# Substitutions in an antibody against a NifU domain

The target is a NIF system FeS cluster assembly NifU C-terminal domain-containing protein from Candidatus Uhrbacteria: MLQEEMLKKIEEALVKIRPLLAQDGGDIELLSFDPGTQMVTVRFLGACQGCPMAQFTLQRIIKTTIQESCPFVTDVILNP

The starting antibody Fv is: VH: EVQLLESGGGLVQPGGSLRLSCAASGFTVSSISMNWVRQAPGKGLEWVSSISARRGTTYYADSVKGRFTISRDNSKNTLYLQMNSLRAEDTAVYYCAGYSLMMRKDVWGQGTTVTVSS VL: DIQMTQSPSSLSASVGDRVTITCRSSQRVSFFVNWYQQKPGKAPKLLIFVADTLQSGVPSRFRGSGSETDFTLTISGLQPEDSATYYCQQLLPYPWTFGGGTKVEIK

A model of the two together, with the target as the first chain:
């Protein structure tokens, strides 16, 4: 799978989560995908920055949602 | 203490209008998703409308779309539901509810009763 | 719209029993299902959010599980104060939809 196709699939997965984050007044930004480590880096935007549940949300909801359609992703990292 | 208090319920004829208010205390009404959920007598819960935190994007159940309007007034820390063209099936207890996944918040008022009857 | 089919509609159980309530969505909703408890004359109260995360102050005898389309609320060691109606709700796409409710009564 080409790297462009991988990034597109990751972005499509994030689209599923954005309405939920928007309810909380926030958003999420895809920053990068490292093909060597297979790690995705994201940033929470708006009201989600510094939220008490940010790491829980990343680990349970964002990571799980990405990995369901993007099994080539090994981990998701929050960039402050 | 975090509280939501609904008011404005009452008896109204079909085709009439009513405005519900929900006064929030202990938090800012724009800081989390605010919602209206109703429950007809002896029935289950039905989501009616939401307004998102901060940006204020509004959403409606199909059964009320075009007739009901959710809004908030941040200066009064109050959520509203304007209900027009009321029908008998709108008869219910209306709850005001605040919800946030990221903040783990769940706040409900005690409800206000709307009865639509000839 | 996503329908949430909840079963059973009612059940009667003894103190100390394990009870299980199920909720099935008509489409995939990932983990975005909440569970609420409602006692007569009271507003609903969130028990479980995002399928399996216990809300603060909720007794550990409540447990949520499931994903995609099949979700379960389990009460282990039923107590008299658990007599209530329980609702699931999906929160992924609008319109948000509730299950029909499960009334739990103590024998």

The site spans helical residues around L20–D24 and M53–E68, strand residue F44, and loop residues G25, A47 and C48. Antibody residues are prefixed H: (heavy) or L: (light), and target residues have no prefix. Numbering is sequential along each chain. Every structure and binding effect here is computed, not measured.

## S to V at position L:30, Y to K at L:94

L:S30 grazes E68, and L:Y94 packs and hydrogen-bonds with Q23. What does replacing both do?

Computed binding holds level, so the starting design stays. L:V30 brushes T64, T65 and E68, while L:K94 makes no lasting contact. A new salt bridge from L:R28 to E68 may offset that loss.

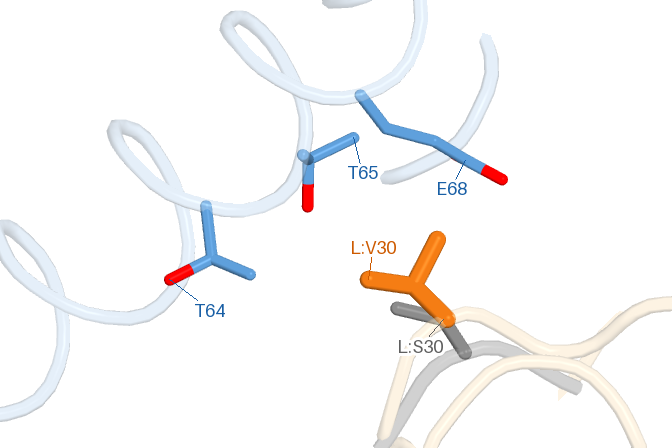
S to V at L:30 beside T64, T65 and E68, with the old side chain gray, the new orange and the target blue. Dashes in these pictures mark polar contacts in a single prediction; a bond that most other predictions lack is treated as absent in the text.

## A to W at position H:53, L to N at H:101

H:A53 touches D24 and bonds backbone to backbone with Q23. H:L101 packs against L20 and I61, its backbone bonding to D24. How do substitutions here fare?

The variant falls far behind in the prediction, with no reliable pose. Crowding by tryptophan or lost hydrophobic packing could be responsible.

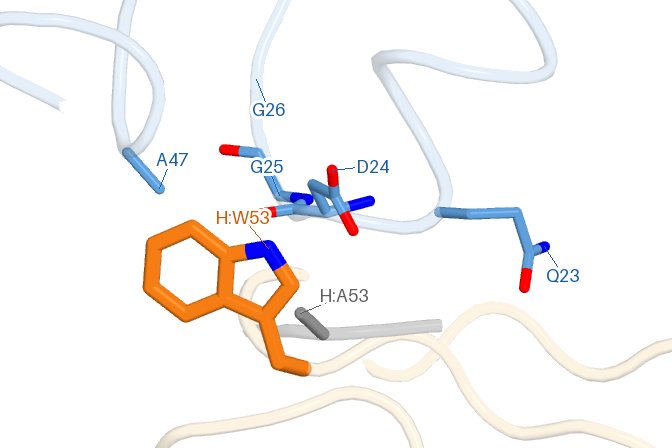
A to W at H:53, laid onto the earlier pose, near Q23, D24 and G25.

## R to F at position H:54, Y to Q at H:59, W to H at L:96

H:R54 rests against G25 and A47, H:Y59 skims Q23, and L:W96 packs against it. What follows from changing all three?

Computed binding drops sharply, and the pose is uncertain. Shrinking the aromatics around Q23 may cost support, though no substitution is isolated.

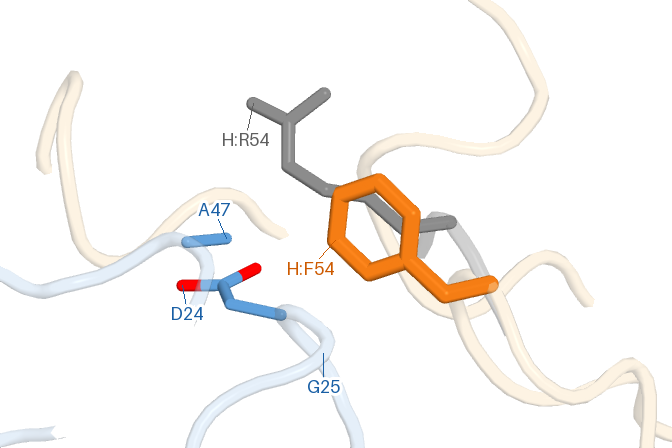
R to F at H:54, with D24, G25 and A47.

## T to E at position L:53

L:T53, in CDR-L2, has no lasting target contact. Does a negative charge matter here?

Predicted affinity is essentially unchanged, and the substitution is dropped. L:E53 forms a salt bridge with R60, perhaps adding little because L:D52 already pairs with that arginine.

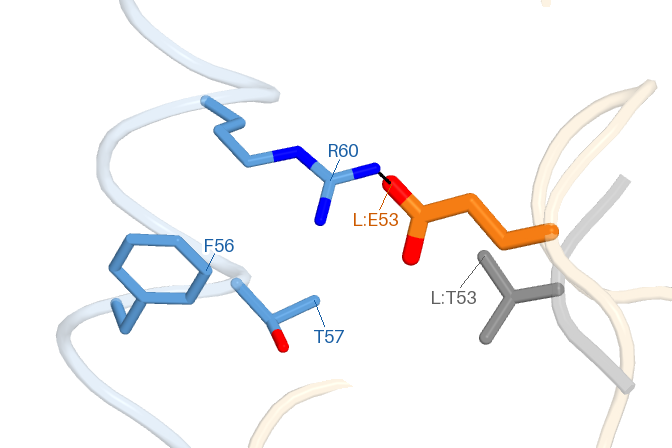
T to E at L:53, with F56, T57 and R60.

## F to L at position L:32, L to I at L:91

L:F32 packs against L20 and I61, while L:L91 just reaches L20. How does reshaping these hydrophobic side chains play out?

Computed binding goes up, making this the best design so far. L:L32 keeps both contacts, L:I91 packs against L20, and L:F31 gains R60. Together the substitutions probably fit the nonpolar patch more closely.

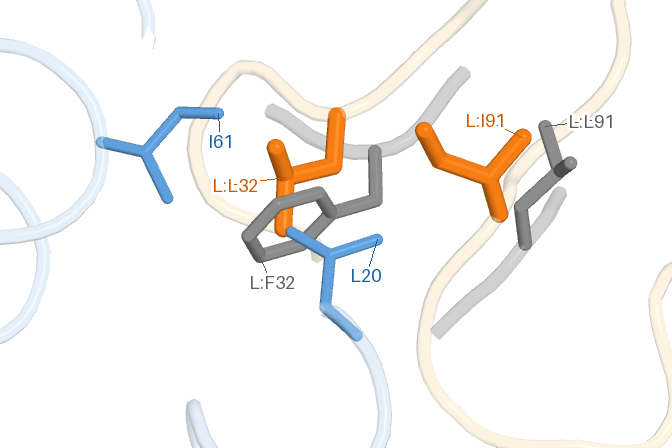
F to L at L:32 and L to I at L:91, with L20 and I61.

## S to Y at position H:52, A to L at H:53

H:S52 lies against Q23, and H:A53 bonds to its backbone. What do larger residues do in CDR-H2?

They are expected to reduce affinity and are not kept. H:Y52 reaches A22 and bonds to the P19 backbone, and H:L53 reaches G25. However, the backbone bond at H:53 and the L:Y94 packing on Q23 disappear, suggesting that bulk shifts the fit.

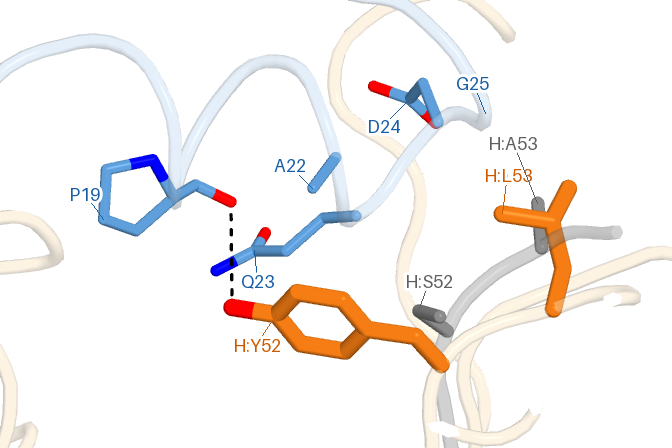
S to Y at H:52 and A to L at H:53, with P19 and A22–G25.

## S to N at position H:52, I to F at L:91

H:S52 contacts Q23, and L:I91 contacts L20. What happens when both grow?

The prediction is about even, so neither is adopted. H:N52 adds packing on A22, while L:F91 keeps L20 and bonds to Q23 through its backbone. These additions bring no evident benefit.

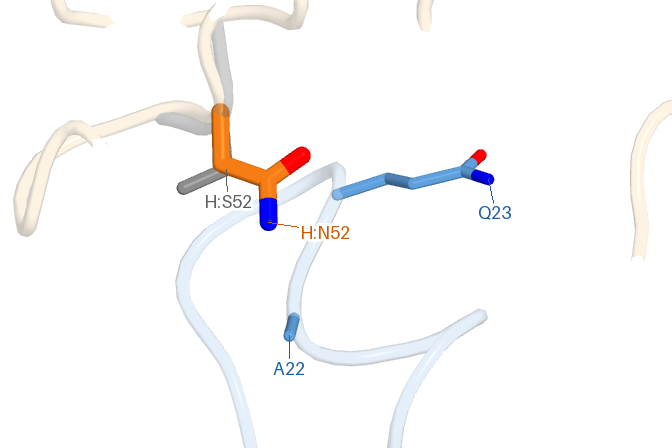
S to N at H:52, with A22 and Q23.

## A to I at position H:53

H:A53 sits against D24, bonded to the Q23 backbone. What does isoleucine alone do?

Computed binding goes down, and alanine stays. H:I53 retains those contacts and adds G25, but L:L92 loses its packing on L20. Every enlargement here has accompanied a predicted loss, so space is probably tight.

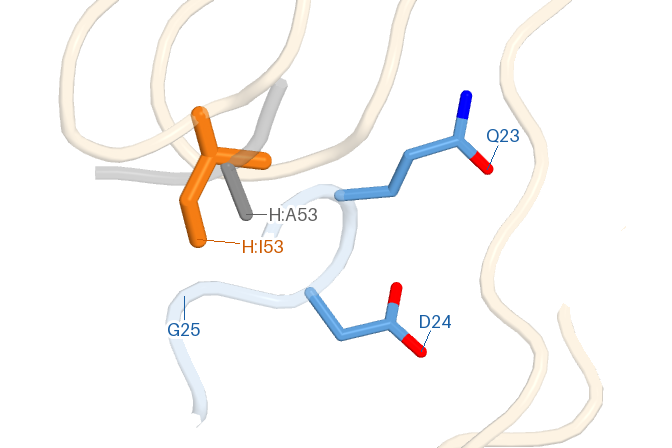
A to I at H:53, with Q23, D24 and G25.

## S to M at position H:100, S to T at L:30, F to W at L:31

H:S100 hydrogen-bonds to D24, L:S30 grazes T64 and E68, and L:F31 covers R60, I61 and T64. How does enlarging all three fare?

Predicted affinity falls steeply, with no dependable pose. Methionine cannot replace serine's hydroxyl bond, a plausible cause, although the light-chain substitutions may contribute.

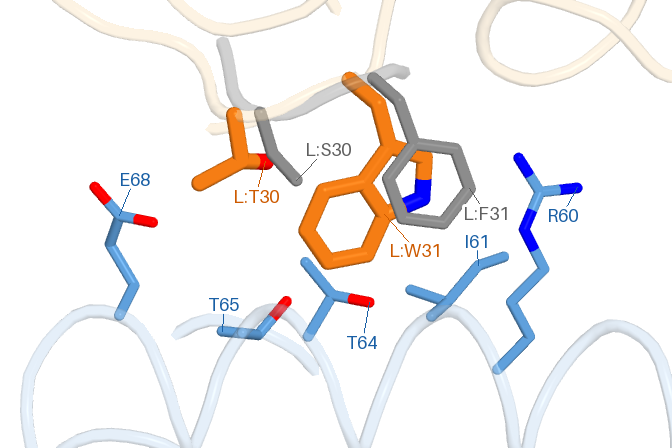
S to T at L:30 and F to W at L:31, with R60, I61, T64, T65 and E68.

## S to Q at position H:52, S to N at H:100, M to W at H:102

H:S52 touches Q23, and H:S100 bonds to D24. H:M102 bonds to D24 through its backbone and packs against D24, C48, A54 and L58. What comes of these replacements?

The variant comes out far behind in the prediction. H:Q52 bonds to the P19 backbone, and H:W102 adds L21, A47 and another bond to D24. Yet H:N100 only brushes D24, and H:R104 loses its bond to T57. The extra bulk may unseat CDR-H3.

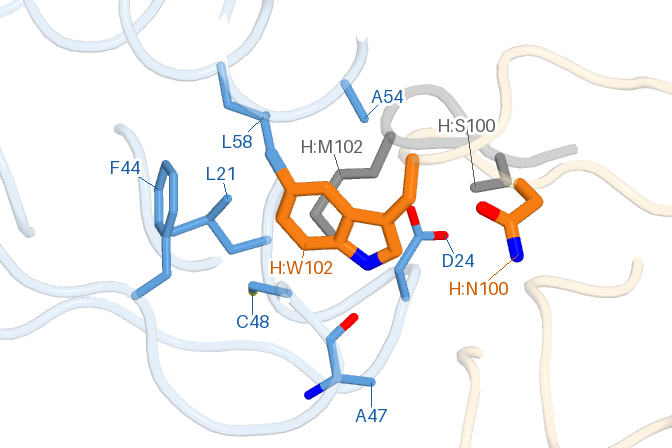
S to N at H:100 and M to W at H:102, with L21, D24, A47, C48, A54 and L58.

## I to D at position H:32, S to L at H:100, L to I at L:92

H:I32 skims Q23, H:S100 bonds to D24, and L:L92 packs against L20. What is their combined replacement worth?

Computed binding plunges, and no trustworthy pose emerges. Losing the serine's bond is again a suspect, though H:100 never changes alone.

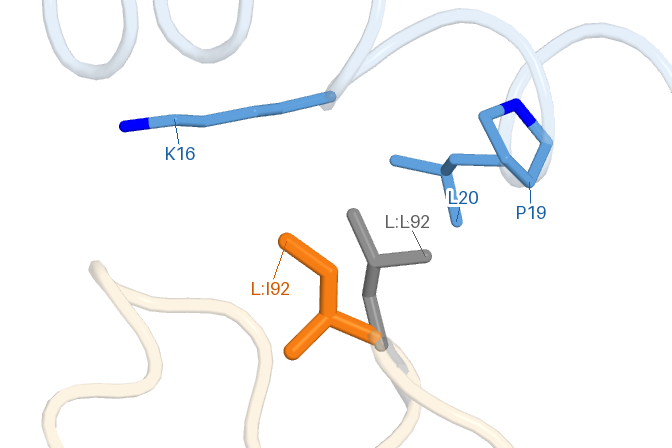
L to I at L:92, laid onto the earlier pose, near K16, P19 and L20.

## F to E at position L:31

L:F31 lies across R60, I61 and T64. How does a charge compare with a ring?

Predicted affinity hardly moves, and phenylalanine stays. L:E31 forms a salt bridge with R60, and L:V50 picks up I61, apparently balancing the lost packing.

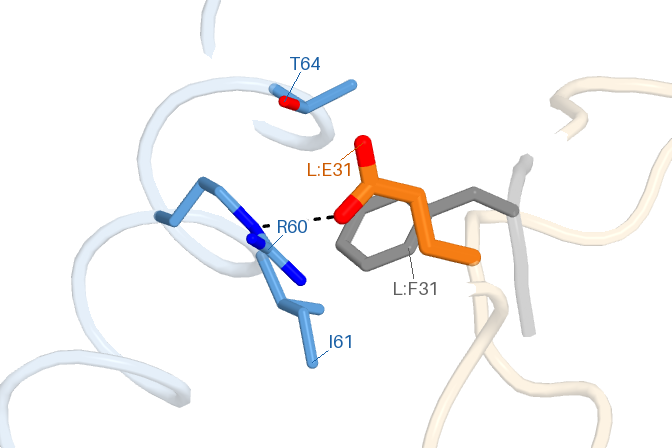
F to E at L:31, with R60, I61 and T64.

## Y to L at position L:94

L:Y94, in CDR-L3, packs and hydrogen-bonds with Q23. What does leucine change?

It is expected to enhance affinity, giving a new best design so far. L:L94 only grazes Q23. H:R104 trades its T57 bond for packing on M53, while H:M102 loses C48 and L:W96 loses Q23. These contacts do not explain the gain.

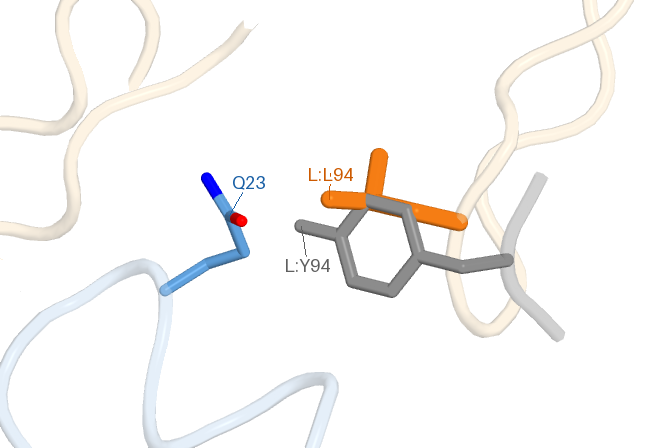
Y to L at L:94, with Q23.

## S to I at position H:30, M to Q at H:103, F to I at L:31

H:S30 has no lasting contact, H:M103 brushes C48, and L:F31 covers R60, I61 and T64. Where do these substitutions lead?

The variant comes out ahead in the prediction, and all three carry forward. Neither new heavy-chain residue holds the target, while L:I31 keeps the ring's partners. L:S30 now bonds to T65 and L:R28 to the E68 backbone. CDR-L1 may sit closer, though the credit cannot be divided.

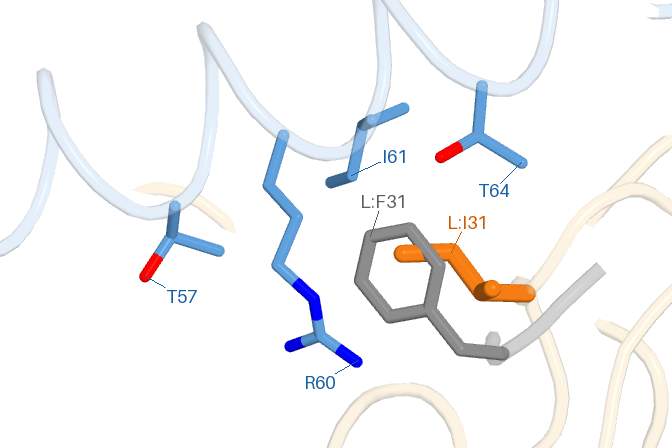
F to I at L:31, with T57, R60, I61 and T64.

## R to Y at position H:54, Y to F at H:99, R to N at H:104

These residues now make only glancing contacts: H:R54 with G25 and A47, H:Y99 with D24, and H:R104 with M53. Does replacing them matter?

Computed binding stays level, so none is kept. H:Y54 and H:F99 remain marginal, H:N104 loses touch, and H:S33 gains packing on Q23. These side chains seem peripheral.

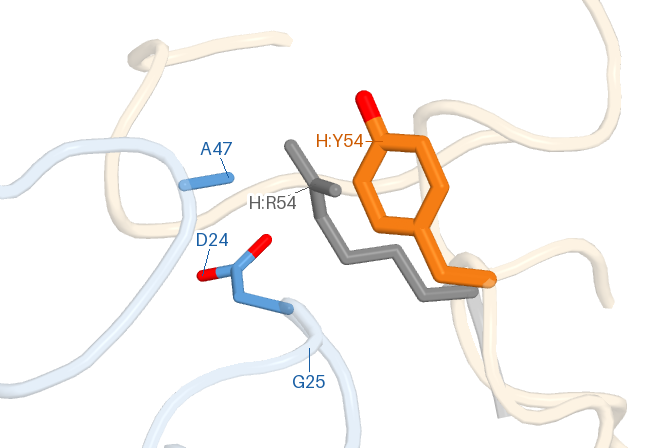
R to Y at H:54, with D24, G25 and A47.

## L to E at position H:101, S to P at L:30

H:L101 packs against L20 and I61 and bonds to D24 through its backbone. L:S30 bonds to T65 and, through its backbone, E68. What do glutamate and proline do?

Predicted affinity drops greatly, leaving no credible pose. Glutamate would bring negative charge to a nonpolar patch near D24, and proline lacks both hydroxyl and backbone NH. Either could be responsible.

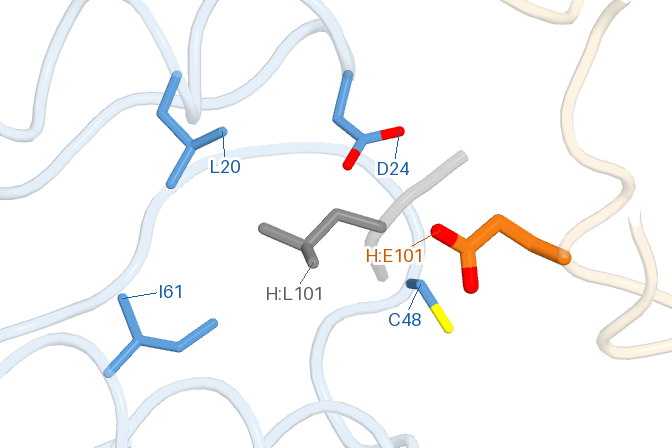
L to E at H:101, laid onto the earlier pose, near L20, D24, C48 and I61.

## S to E at position L:30, D to S at L:52, L to M at L:92

L:S30 bonds to T65 and E68, L:D52 pairs with R60, and L:L92 grazes K16 and L20. How does this combination fare?

Computed binding goes far down. L:E30 faces the like-charged E68, L:S52 gives up the salt bridge, and L:M92 only brushes K16. Repulsion and lost bonds probably outweigh a new salt bridge from L:R28 to E68.

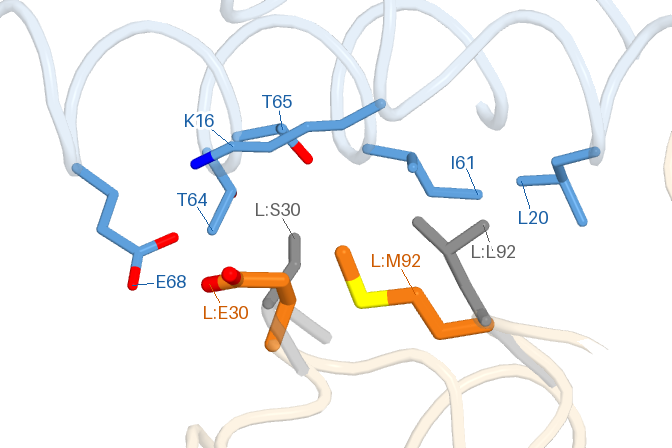
S to E at L:30 and L to M at L:92, with K16, L20, T65 and E68.

## The final design and the target's preferences

The best design overall carries H:I30, H:Q103, L:I31, L:L32, L:I91 and L:L94: VH: EVQLLESGGGLVQPGGSLRLSCAASGFTVISISMNWVRQAPGKGLEWVSSISARRGTTYYADSVKGRFTISRDNSKNTLYLQMNSLRAEDTAVYYCAGYSLMQRKDVWGQGTTVTVSS VL: DIQMTQSPSSLSASVGDRVTITCRSSQRVSILVNWYQQKPGKAPKLLIFVADTLQSGVPSRFRGSGSETDFTLTISGLQPEDSATYYCQQILPLPWTFGGGTKVEIK

It comes out far ahead of the start in the prediction, with moderate confidence in its modelled interface.

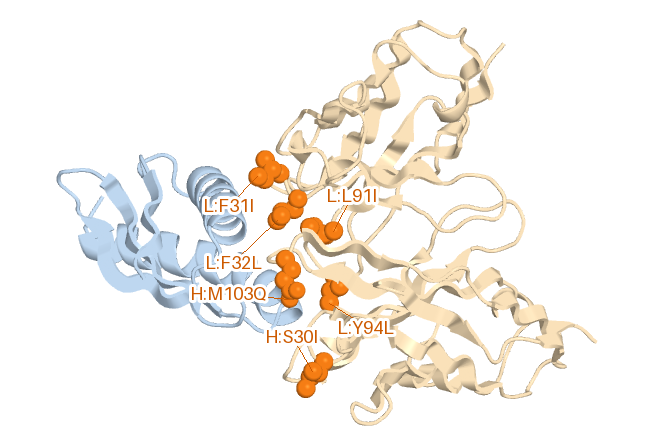
The final complex, target pale blue and binder pale orange, with side chains that differ from the start as orange spheres.

The predictions favor a CDR-H3 that grips D24 through a small hydroxyl at H:100 and the backbones of H:101 and H:102. They also favor aliphatic side chains: H:L101 and L:L32 against L20 and I61, L:I31 along R60, I61 and T64, and H:M102 against F44, A54 and L58. Around Q23, they prefer alanine at H:53 and leucine over tyrosine at L:94. At the edge, L:S30 bonds to T65 and L:D52 pairs with R60, while further salt bridges to R60 bring no predicted gain.

They disfavor bulk at H:53 and, on evidence from combined substitutions only, larger residues at H:100, polar ones at H:101, and proline or negative charge at L:30.